Mutating a minibinder against an archaeal peptidase-domain protein

The target is an archaeal Peptidase S24/S26A/S26B/S26C domain-containing protein, or possibly one domain of it: MRFFGNSMFPTLKSGKPVKIIPIRHCTYKDVKVGDIVSYWSSGFNRDGKPRFWHKANVVHRIIGKTPTCALIKGDNREYVEKVFYNKINGKILL

The starting design is a 90-residue minibinder: QNFDLKPISLKDLRKKVRNALKEDLKIAKKYGIPDESMFTPESKRDTFIVLSGMLREVAAPEKLPEYLKELKEIIDGLTADNVMDFINEQ

The two are predicted to dock like this:
């Protein structure tokens, strides 16, 4: 699989092949701060405005955790998205 | 092998839910996430899914249907206005 976009620059460059380990039924224990994950997002466009008509599968970094949610941010973005663990579907291997 | 493996009670369930919500609110405040976003129907559904997954790990199997019902009732009743009353409940 290849990553596209600039949201993880410079960590992931657009067009770079990435390996994804699938996560089924993700829980608090399956991920940690610093992990780069794929998840089903209804969060934000690249300009930081809320996305409101399409959900997208997104690849960003966990920067914090709650008992129910990961706090997730693109390395090259300013906005933070709260993502319930059940929406996380993969972990990126660098 | 199993040092603290007692079946949890309904009181223990409510306490675990209170503690999880307390931590969720604390961390949401740290990151500037509005409290109201935690209580939409979509957020409540996802909260139930995540917390029920944790509950399946600790509840005795014969108690699980009762505890899942209680968990759902708790979450369905939560609002931004009443959550602090729930968290401060004994």
């Amino acid at each position: 699989m290849r990553f596209f976009g600039n949201s993880m620059f410079p960590t992931l460059k657009s067009g770079k092949p990435v390996k994804i380990i699938p996560i089924r039924h993700c829980t608090y224990k399956d991920v940690k701060v610093g992990d780069i994950v794929s998840y089903w997002s209804s969060g934000f466009n690249r300009d930081g405005k809320p996305r409101f008509w399409h959900k997208a599968n997104v690849v960003h970094r966990i920067i914090g955790k709650t008992p129910t949610c990961a706090l997730i941010k693109g390395d090259n973005r300013e906005y933070v998205e709260k993502v319930f663990y059940n929406k996380i579907n993969g972990k990126i291997l660098l | 092998q199993n040092f603290d493996l007692k079946p949890i009670s309904l009181k223990d369930l409510r306490k675990k839910v209170r503690n999880a919500l307390k931590e969720d609110l604390k961390i949401a405040k740290k990151y500037g996430i509005p409290d109201e976003s935690m209580f939409t129907p979509e957020s409540k559904r996802d909260t139930f899914i995540v917390l029920s997954g944790m509950l399946r790990e600790v509840a005795a199997p014969e108690k699980l249907p009762e505890y899942l019902k209680e968990l759902k009732e708790i979450i369905d009743g939560l609002t931004a206005d009443n959550v602090m009353d729930f968290i401060n409940e004994q």

The site centers on a target loop of Thr66, Pro67 and Thr68. Around it lie the target's strand residues Leu71, Lys82 and Phe84, its helical Tyr85 to Lys87, and its stretch from His25 to Lys29. The binder meets this surface mainly with its first and third helices.

All structures and binding outcomes here are computed, not measured. Each mutant is made from the working design, the best binder so far, and compared with it.

The first mutant, p.Asp24Asn + p.Glu57Val, is far less likely to bind, by the model. Beforehand, Asp24 in the binder's first helix hydrogen-bonds to target Thr66 and Thr68, and Glu57 in its third forms a salt bridge with target Lys29. With both charges gone, the binder cannot be placed reliably, and either loss could be responsible.

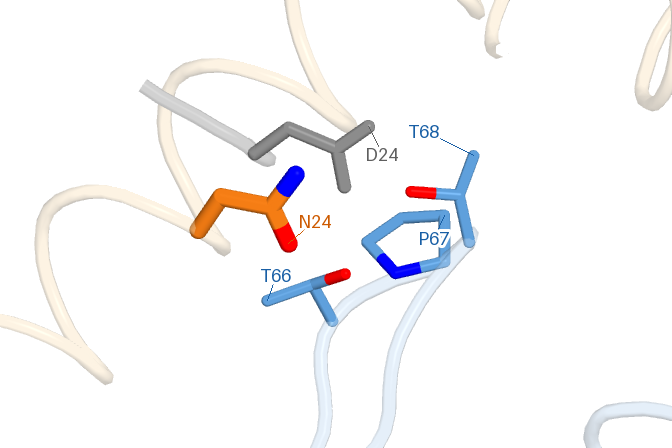
The p.Asp24Asn mutation laid onto the earlier pose, with the old side chain gray, the new one orange, and target Thr66, Pro67 and Thr68 blue. The close-ups each come from a single predicted structure, whose polar contacts are dashed; the text follows the consensus of the predictions, so the two can differ.

The pair p.Ile27Val + p.Gly53Phe is predicted to strengthen binding and becomes the working design. Valine keeps isoleucine's contacts with target Thr66 and Leu71. In the third helix, where glycine had no steady contact, phenylalanine reaches target His25 and Thr27, and binder Met54 joins it against that threonine. This added surface is the likelier source of the gain.

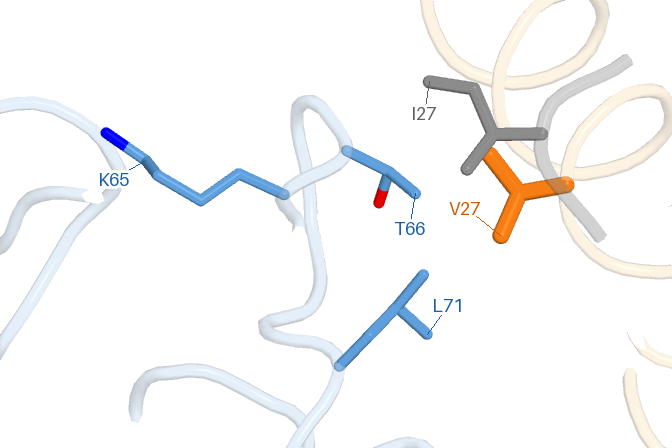
The p.Ile27Val mutation beside target Lys65, Thr66 and Leu71.

With p.Val27Phe + p.Tyr31Glu, the design comes out far behind in the prediction. Binder Val27 and Tyr31 had together covered target Thr66, Leu71 and Val80, and the mutant finds no dependable pose. The new ring may crowd this largely nonpolar patch, or the carboxylate may sit poorly on it.

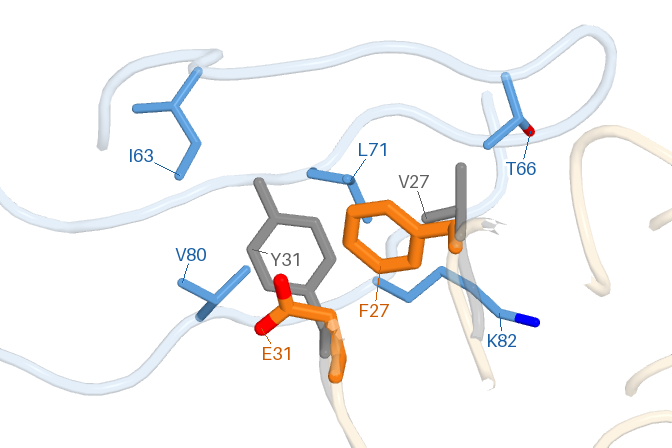
The p.Val27Phe + p.Tyr31Glu mutant laid onto the earlier pose, near target Thr66, Leu71 and Val80.

Next, p.Ala20Ile + p.Ser43Ala is predicted to boost binding greatly, and both mutations are kept. Binder position 20 still rests on target Pro67, and position 43 on target Phe84, but each now offers a more hydrophobic side chain, which plausibly suits those rings. Binder Asp24 also gains a hydrogen bond to the backbone of target Thr68.

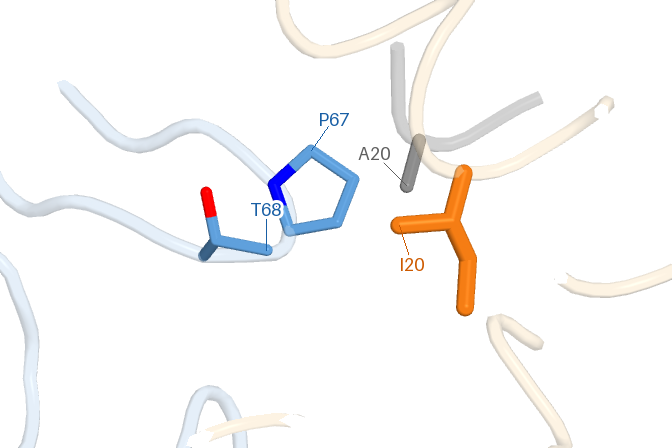
The p.Ala20Ile mutation beside target Pro67 and Thr68.

The triple mutant p.Phe3Ile + p.Val50Ser + p.Phe53Thr is far inferior by the score. Binder Phe3 had touched target Pro67, binder Val50 had nestled among target Thr68, Tyr85 and Asn86, and binder Phe53 had covered target His25, Thr27 and Asn86. No convincing complex remains, perhaps because the smaller replacements remove too much nonpolar surface.

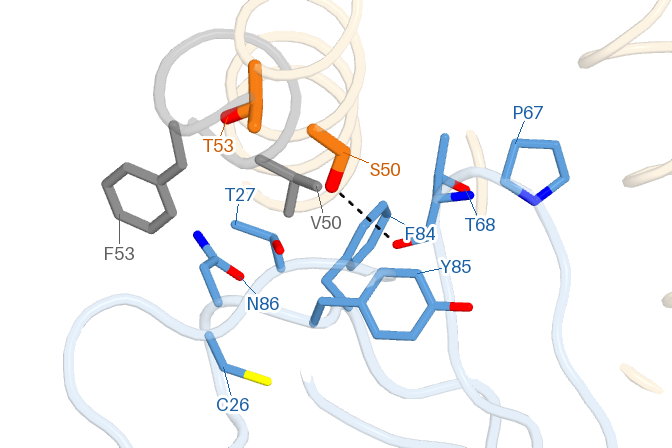
The p.Val50Ser + p.Phe53Thr mutations near target Thr27, Thr68, Tyr85 and Asn86.

Introducing p.Asp24Tyr + p.Phe53Leu is predicted to weaken binding sharply, and the pose becomes uncertain. A bulky tyrosine probably cannot reproduce aspartate's close hydrogen bonds to target Thr66 and Thr68, though losing the aromatic ring beside target His25 may also contribute.

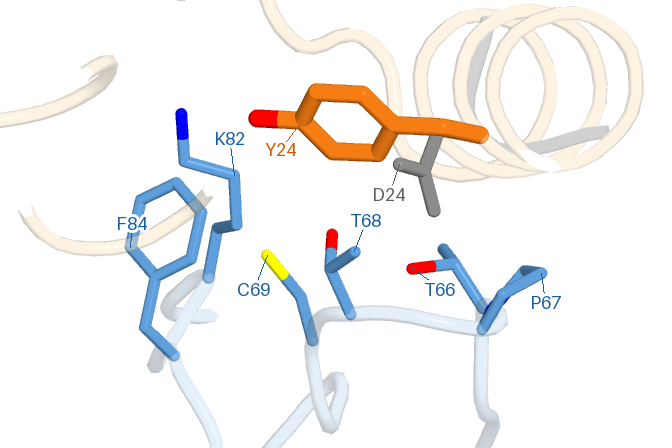
The p.Asp24Tyr mutation laid onto the earlier pose, near target Thr66, Pro67 and Thr68.

By the model, p.Ile20Val + p.Ala43Ser + p.Val50Ile is much less likely to bind. All three positions keep their partners, yet binder Asp24 loses its bond to the backbone of target Thr68, binder Leu51 leaves that threonine, and binder Met38 leaves target Lys82. Even conservative changes in size and polarity seem able to disturb how the helices sit.

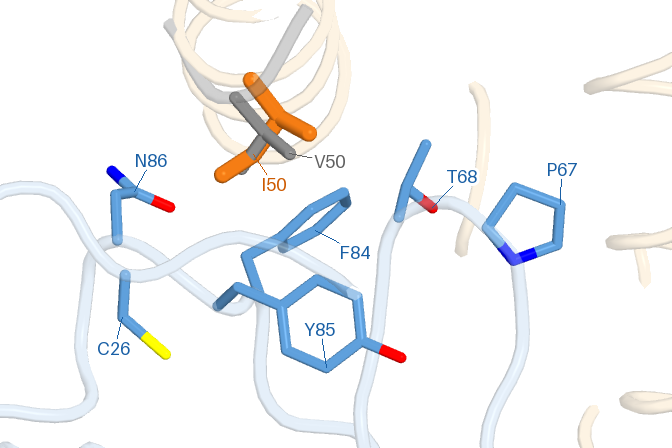
The p.Val50Ile mutation among target Thr68, Tyr85 and Asn86.

The mutant p.Thr47Phe + p.Leu51Gly + p.Glu57Asp comes out behind in the prediction. Phenylalanine presses against target Thr68 and Phe84, which threonine only grazed, and aspartate keeps the salt bridge to target Lys29. Glycine, however, gives up leucine's contact with target Thr68 and tends to destabilize helices, which may outweigh the new packing.

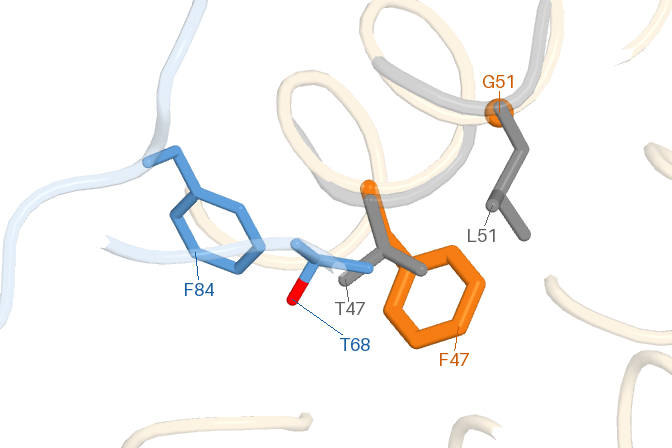
The p.Thr47Phe + p.Leu51Gly mutations beside target Thr68 and Phe84.

The combination p.Ile8His + p.Ala28Leu + p.Ala60Pro is superior by the score, and all three mutations carry forward. Binder loop positions 8 and 60 make no lasting target contact before or after. Binder Leu28 extends from the first helix to target Thr66 and Lys82, which alanine did not reach. Filling that space is a reasonable explanation, although the mutation is not tested alone.

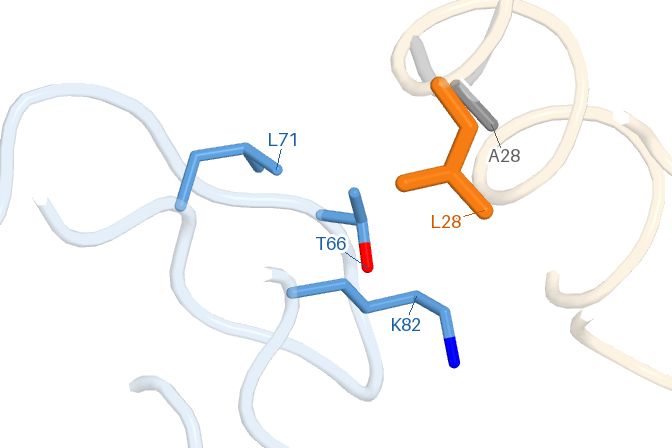
The p.Ala28Leu mutation beside target Thr66, Leu71 and Lys82.

Predicted binding is essentially unchanged by p.Leu51Tyr + p.Phe53Tyr, so the working design stays. Binder Tyr51 adds a hydrogen bond to the existing contact with target Thr68, while binder Tyr53 holds target His25 and Asn86 but loses target Thr27. The effects may cancel.

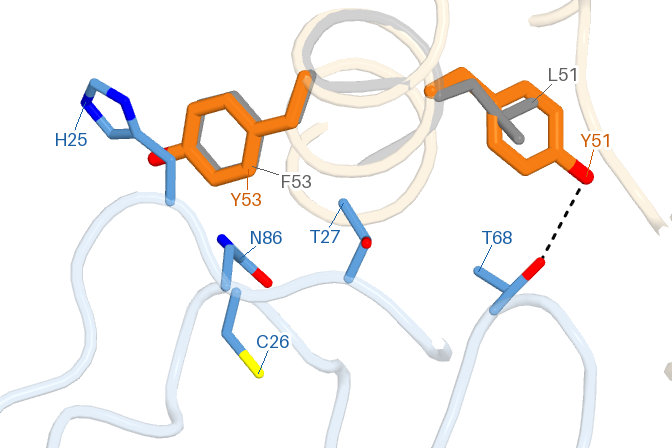
The p.Leu51Tyr + p.Phe53Tyr mutations near target His25, Thr27, Thr68 and Asn86.

For p.Ile33Trp + p.Glu57Asp, the prediction comes out level, and neither mutation is kept. Isoleucine touched only target Lys82, whereas tryptophan also spreads over target Leu71, Val80 and Glu81. The salt bridge to target Lys29 survives. Binder Tyr31 and Met38 each lose some packing, possibly offsetting the larger ring's reach.

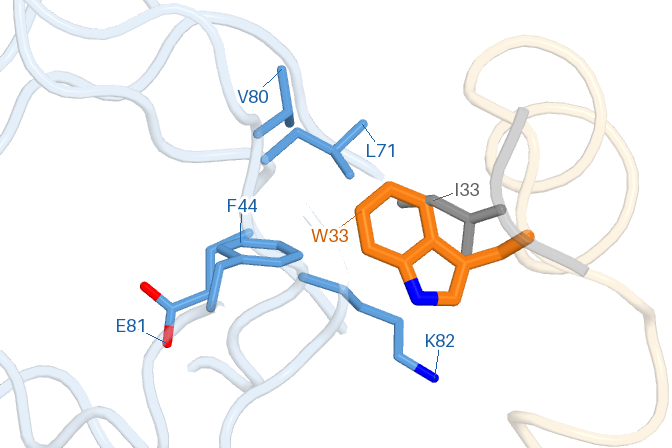
The p.Ile33Trp mutation beside target Leu71, Val80, Glu81 and Lys82.

The pair p.Val50Lys + p.Phe53Tyr is predicted to diminish binding severely, leaving no trustworthy pose. Since tyrosine at binder position 53 was tolerated earlier, suspicion falls on lysine. It brings a long, charged chain where valine fitted against target Thr68, Tyr85 and Asn86.

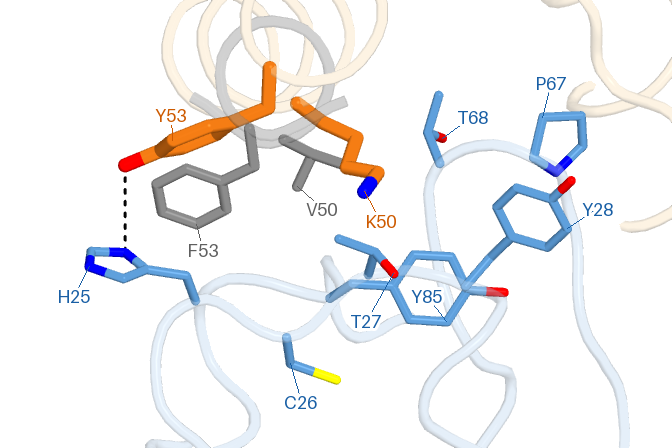
The p.Val50Lys + p.Phe53Tyr mutations near target His25, Thr27, Thr68 and Tyr85.

With p.Val27Ala + p.Glu42Lys, the binder is about as likely to bind, by the model, and the working design stands. Alanine still touches target Thr66, as valine did. Binder Glu42 had no steady partner, and its replacement lies near the like charge of target Lys55 without evident cost, perhaps because flexible lysines can turn toward water.

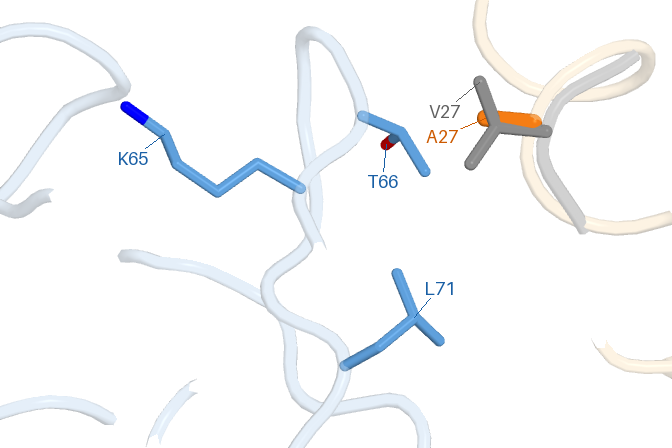
The p.Val27Ala mutation beside target Lys65, Thr66 and Leu71.

The mutant p.Glu23Leu + p.Leu28Arg falls far behind in the prediction. Binder position 23 stays against target Pro67. Arginine loses leucine's contact with target Thr66 and sets a positive charge beside target Lys82, while binder Met38 comes away from target Lys82 and Phe84. Repulsion within a packed region is a plausible cause.

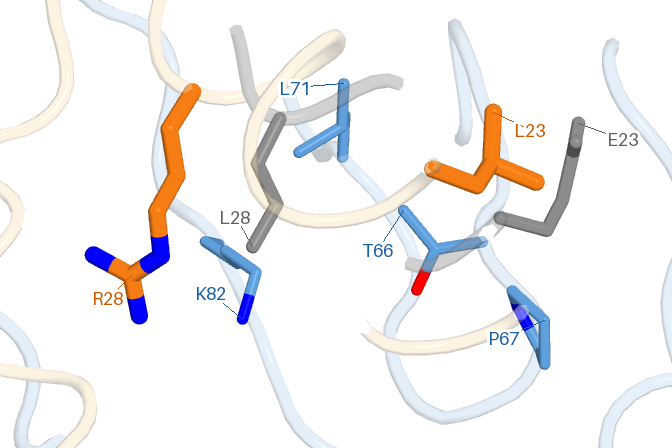
The p.Glu23Leu + p.Leu28Arg mutations near target Thr66, Pro67 and Lys82.

By the score, p.Glu57Asp + p.Asp81Glu is on a par with the working design, and it is set aside. The shorter acid still pairs with target Lys29, and binder position 81 has no stable target contact in either form.

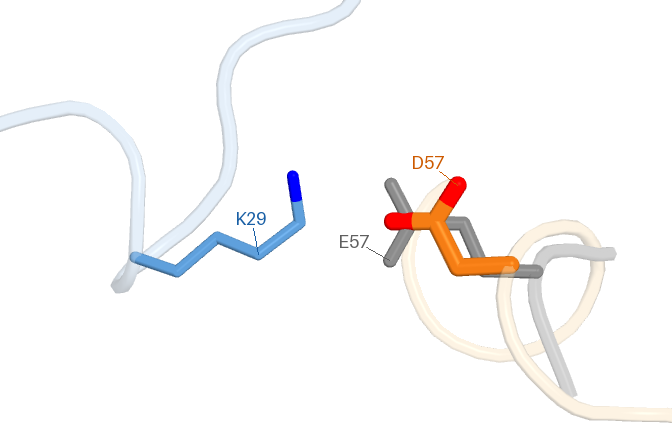
The p.Glu57Asp mutation beside target Lys29.

Combining p.Phe3Leu + p.Thr47Leu + p.Phe53Arg leaves predicted binding about the same, and the mutant is not adopted. Binder Leu3 retains the contacts with target Tyr28 and Pro67, and binder Leu47 adds packing against target Thr68 and Phe84. Arginine covers the same residues as binder Phe53 did and hydrogen-bonds to the backbone of target Cys26, suggesting that an aromatic ring is not essential there.

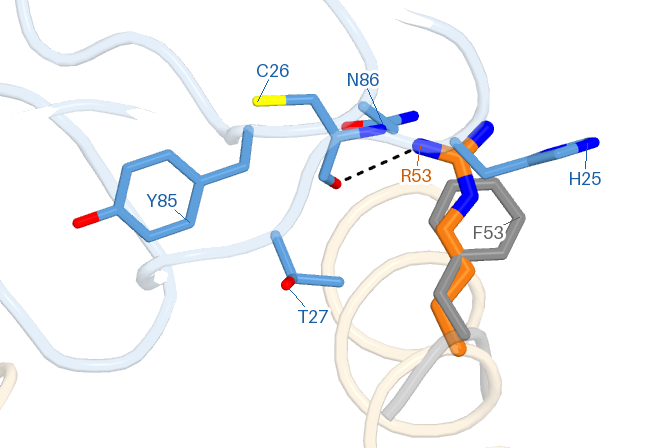
The p.Phe53Arg mutation near target His25, Cys26, Thr27 and Asn86.

The mutant p.Asp24Leu + p.Ser37Gln + p.Met54Gln is predicted to weaken binding greatly. Leucine touches target Thr66 but cannot make aspartate's hydrogen bonds to the loop. Binder Gln37 leans on target Lys82, which serine only brushed, while binder Gln54 gives up most of methionine's contact with target Thr27 and Tyr28. The missing hydrogen bonds are the leading suspect, since every mutant that replaces binder Asp24 fares badly.

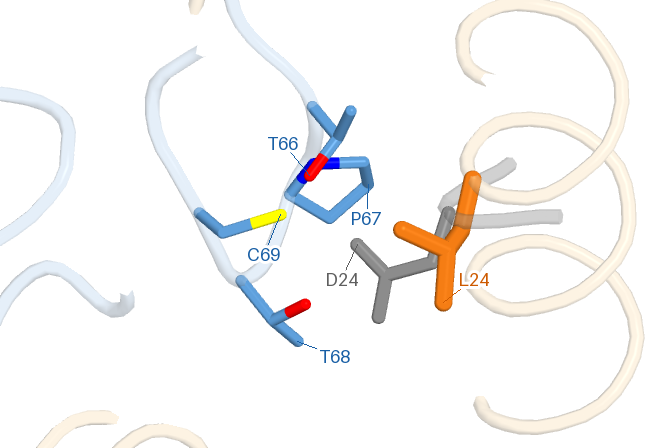
The p.Asp24Leu mutation beside target Thr66, Pro67, Thr68 and Cys69.

The best design overall carries p.Ile8His + p.Ala20Ile + p.Ile27Val + p.Ala28Leu + p.Ser43Ala + p.Gly53Phe + p.Ala60Pro. It comes out far ahead of the start in the prediction, with a confidently modelled interface.

Its sequence is: QNFDLKPHSLKDLRKKVRNILKEDLKVLKKYGIPDESMFTPEAKRDTFIVLSFMLREVAPPEKLPEYLKELKEIIDGLTADNVMDFINEQ

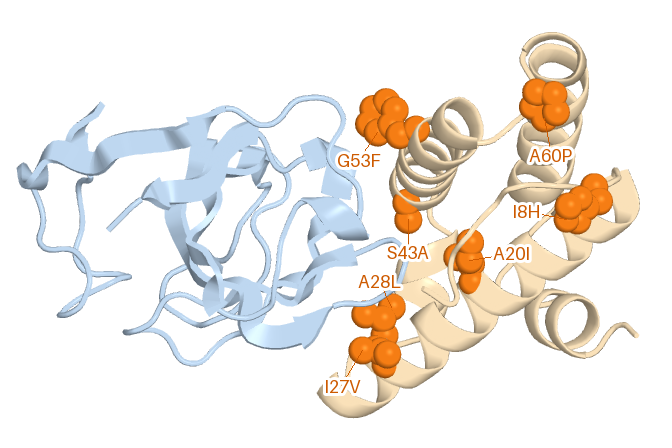
The final complex, with the target pale blue, the binder pale orange, and side chains that differ from the start as orange spheres.

The predictions favor a binder with a polar anchor surrounded by close nonpolar packing, though each position's role is inferred from mutations made in groups. The anchor is binder Asp24, hydrogen-bonded to target Thr66 and Thr68. Around it, the favored binder residues are Ile20 on target Pro67, Leu28 between target Thr66 and Lys82, a small Ala43 on target Phe84, and a compact Val50 against target Thr68, Tyr85 and Asn86. Binder position 53 suits a large side chain that reaches target His25, with tyrosine and arginine tolerated in place of phenylalanine. Either acid at binder position 57 can pair with target Lys29.

The predictions argue against replacing binder Asp24, making its position 50 larger or polar, putting positive charge at its position 28, or placing glycine at its position 51. They also disfavor combining extra bulk with charge at binder positions 27 and 31. Added contact at binder positions 33 and 47 brings no net predicted gain in the combinations tried.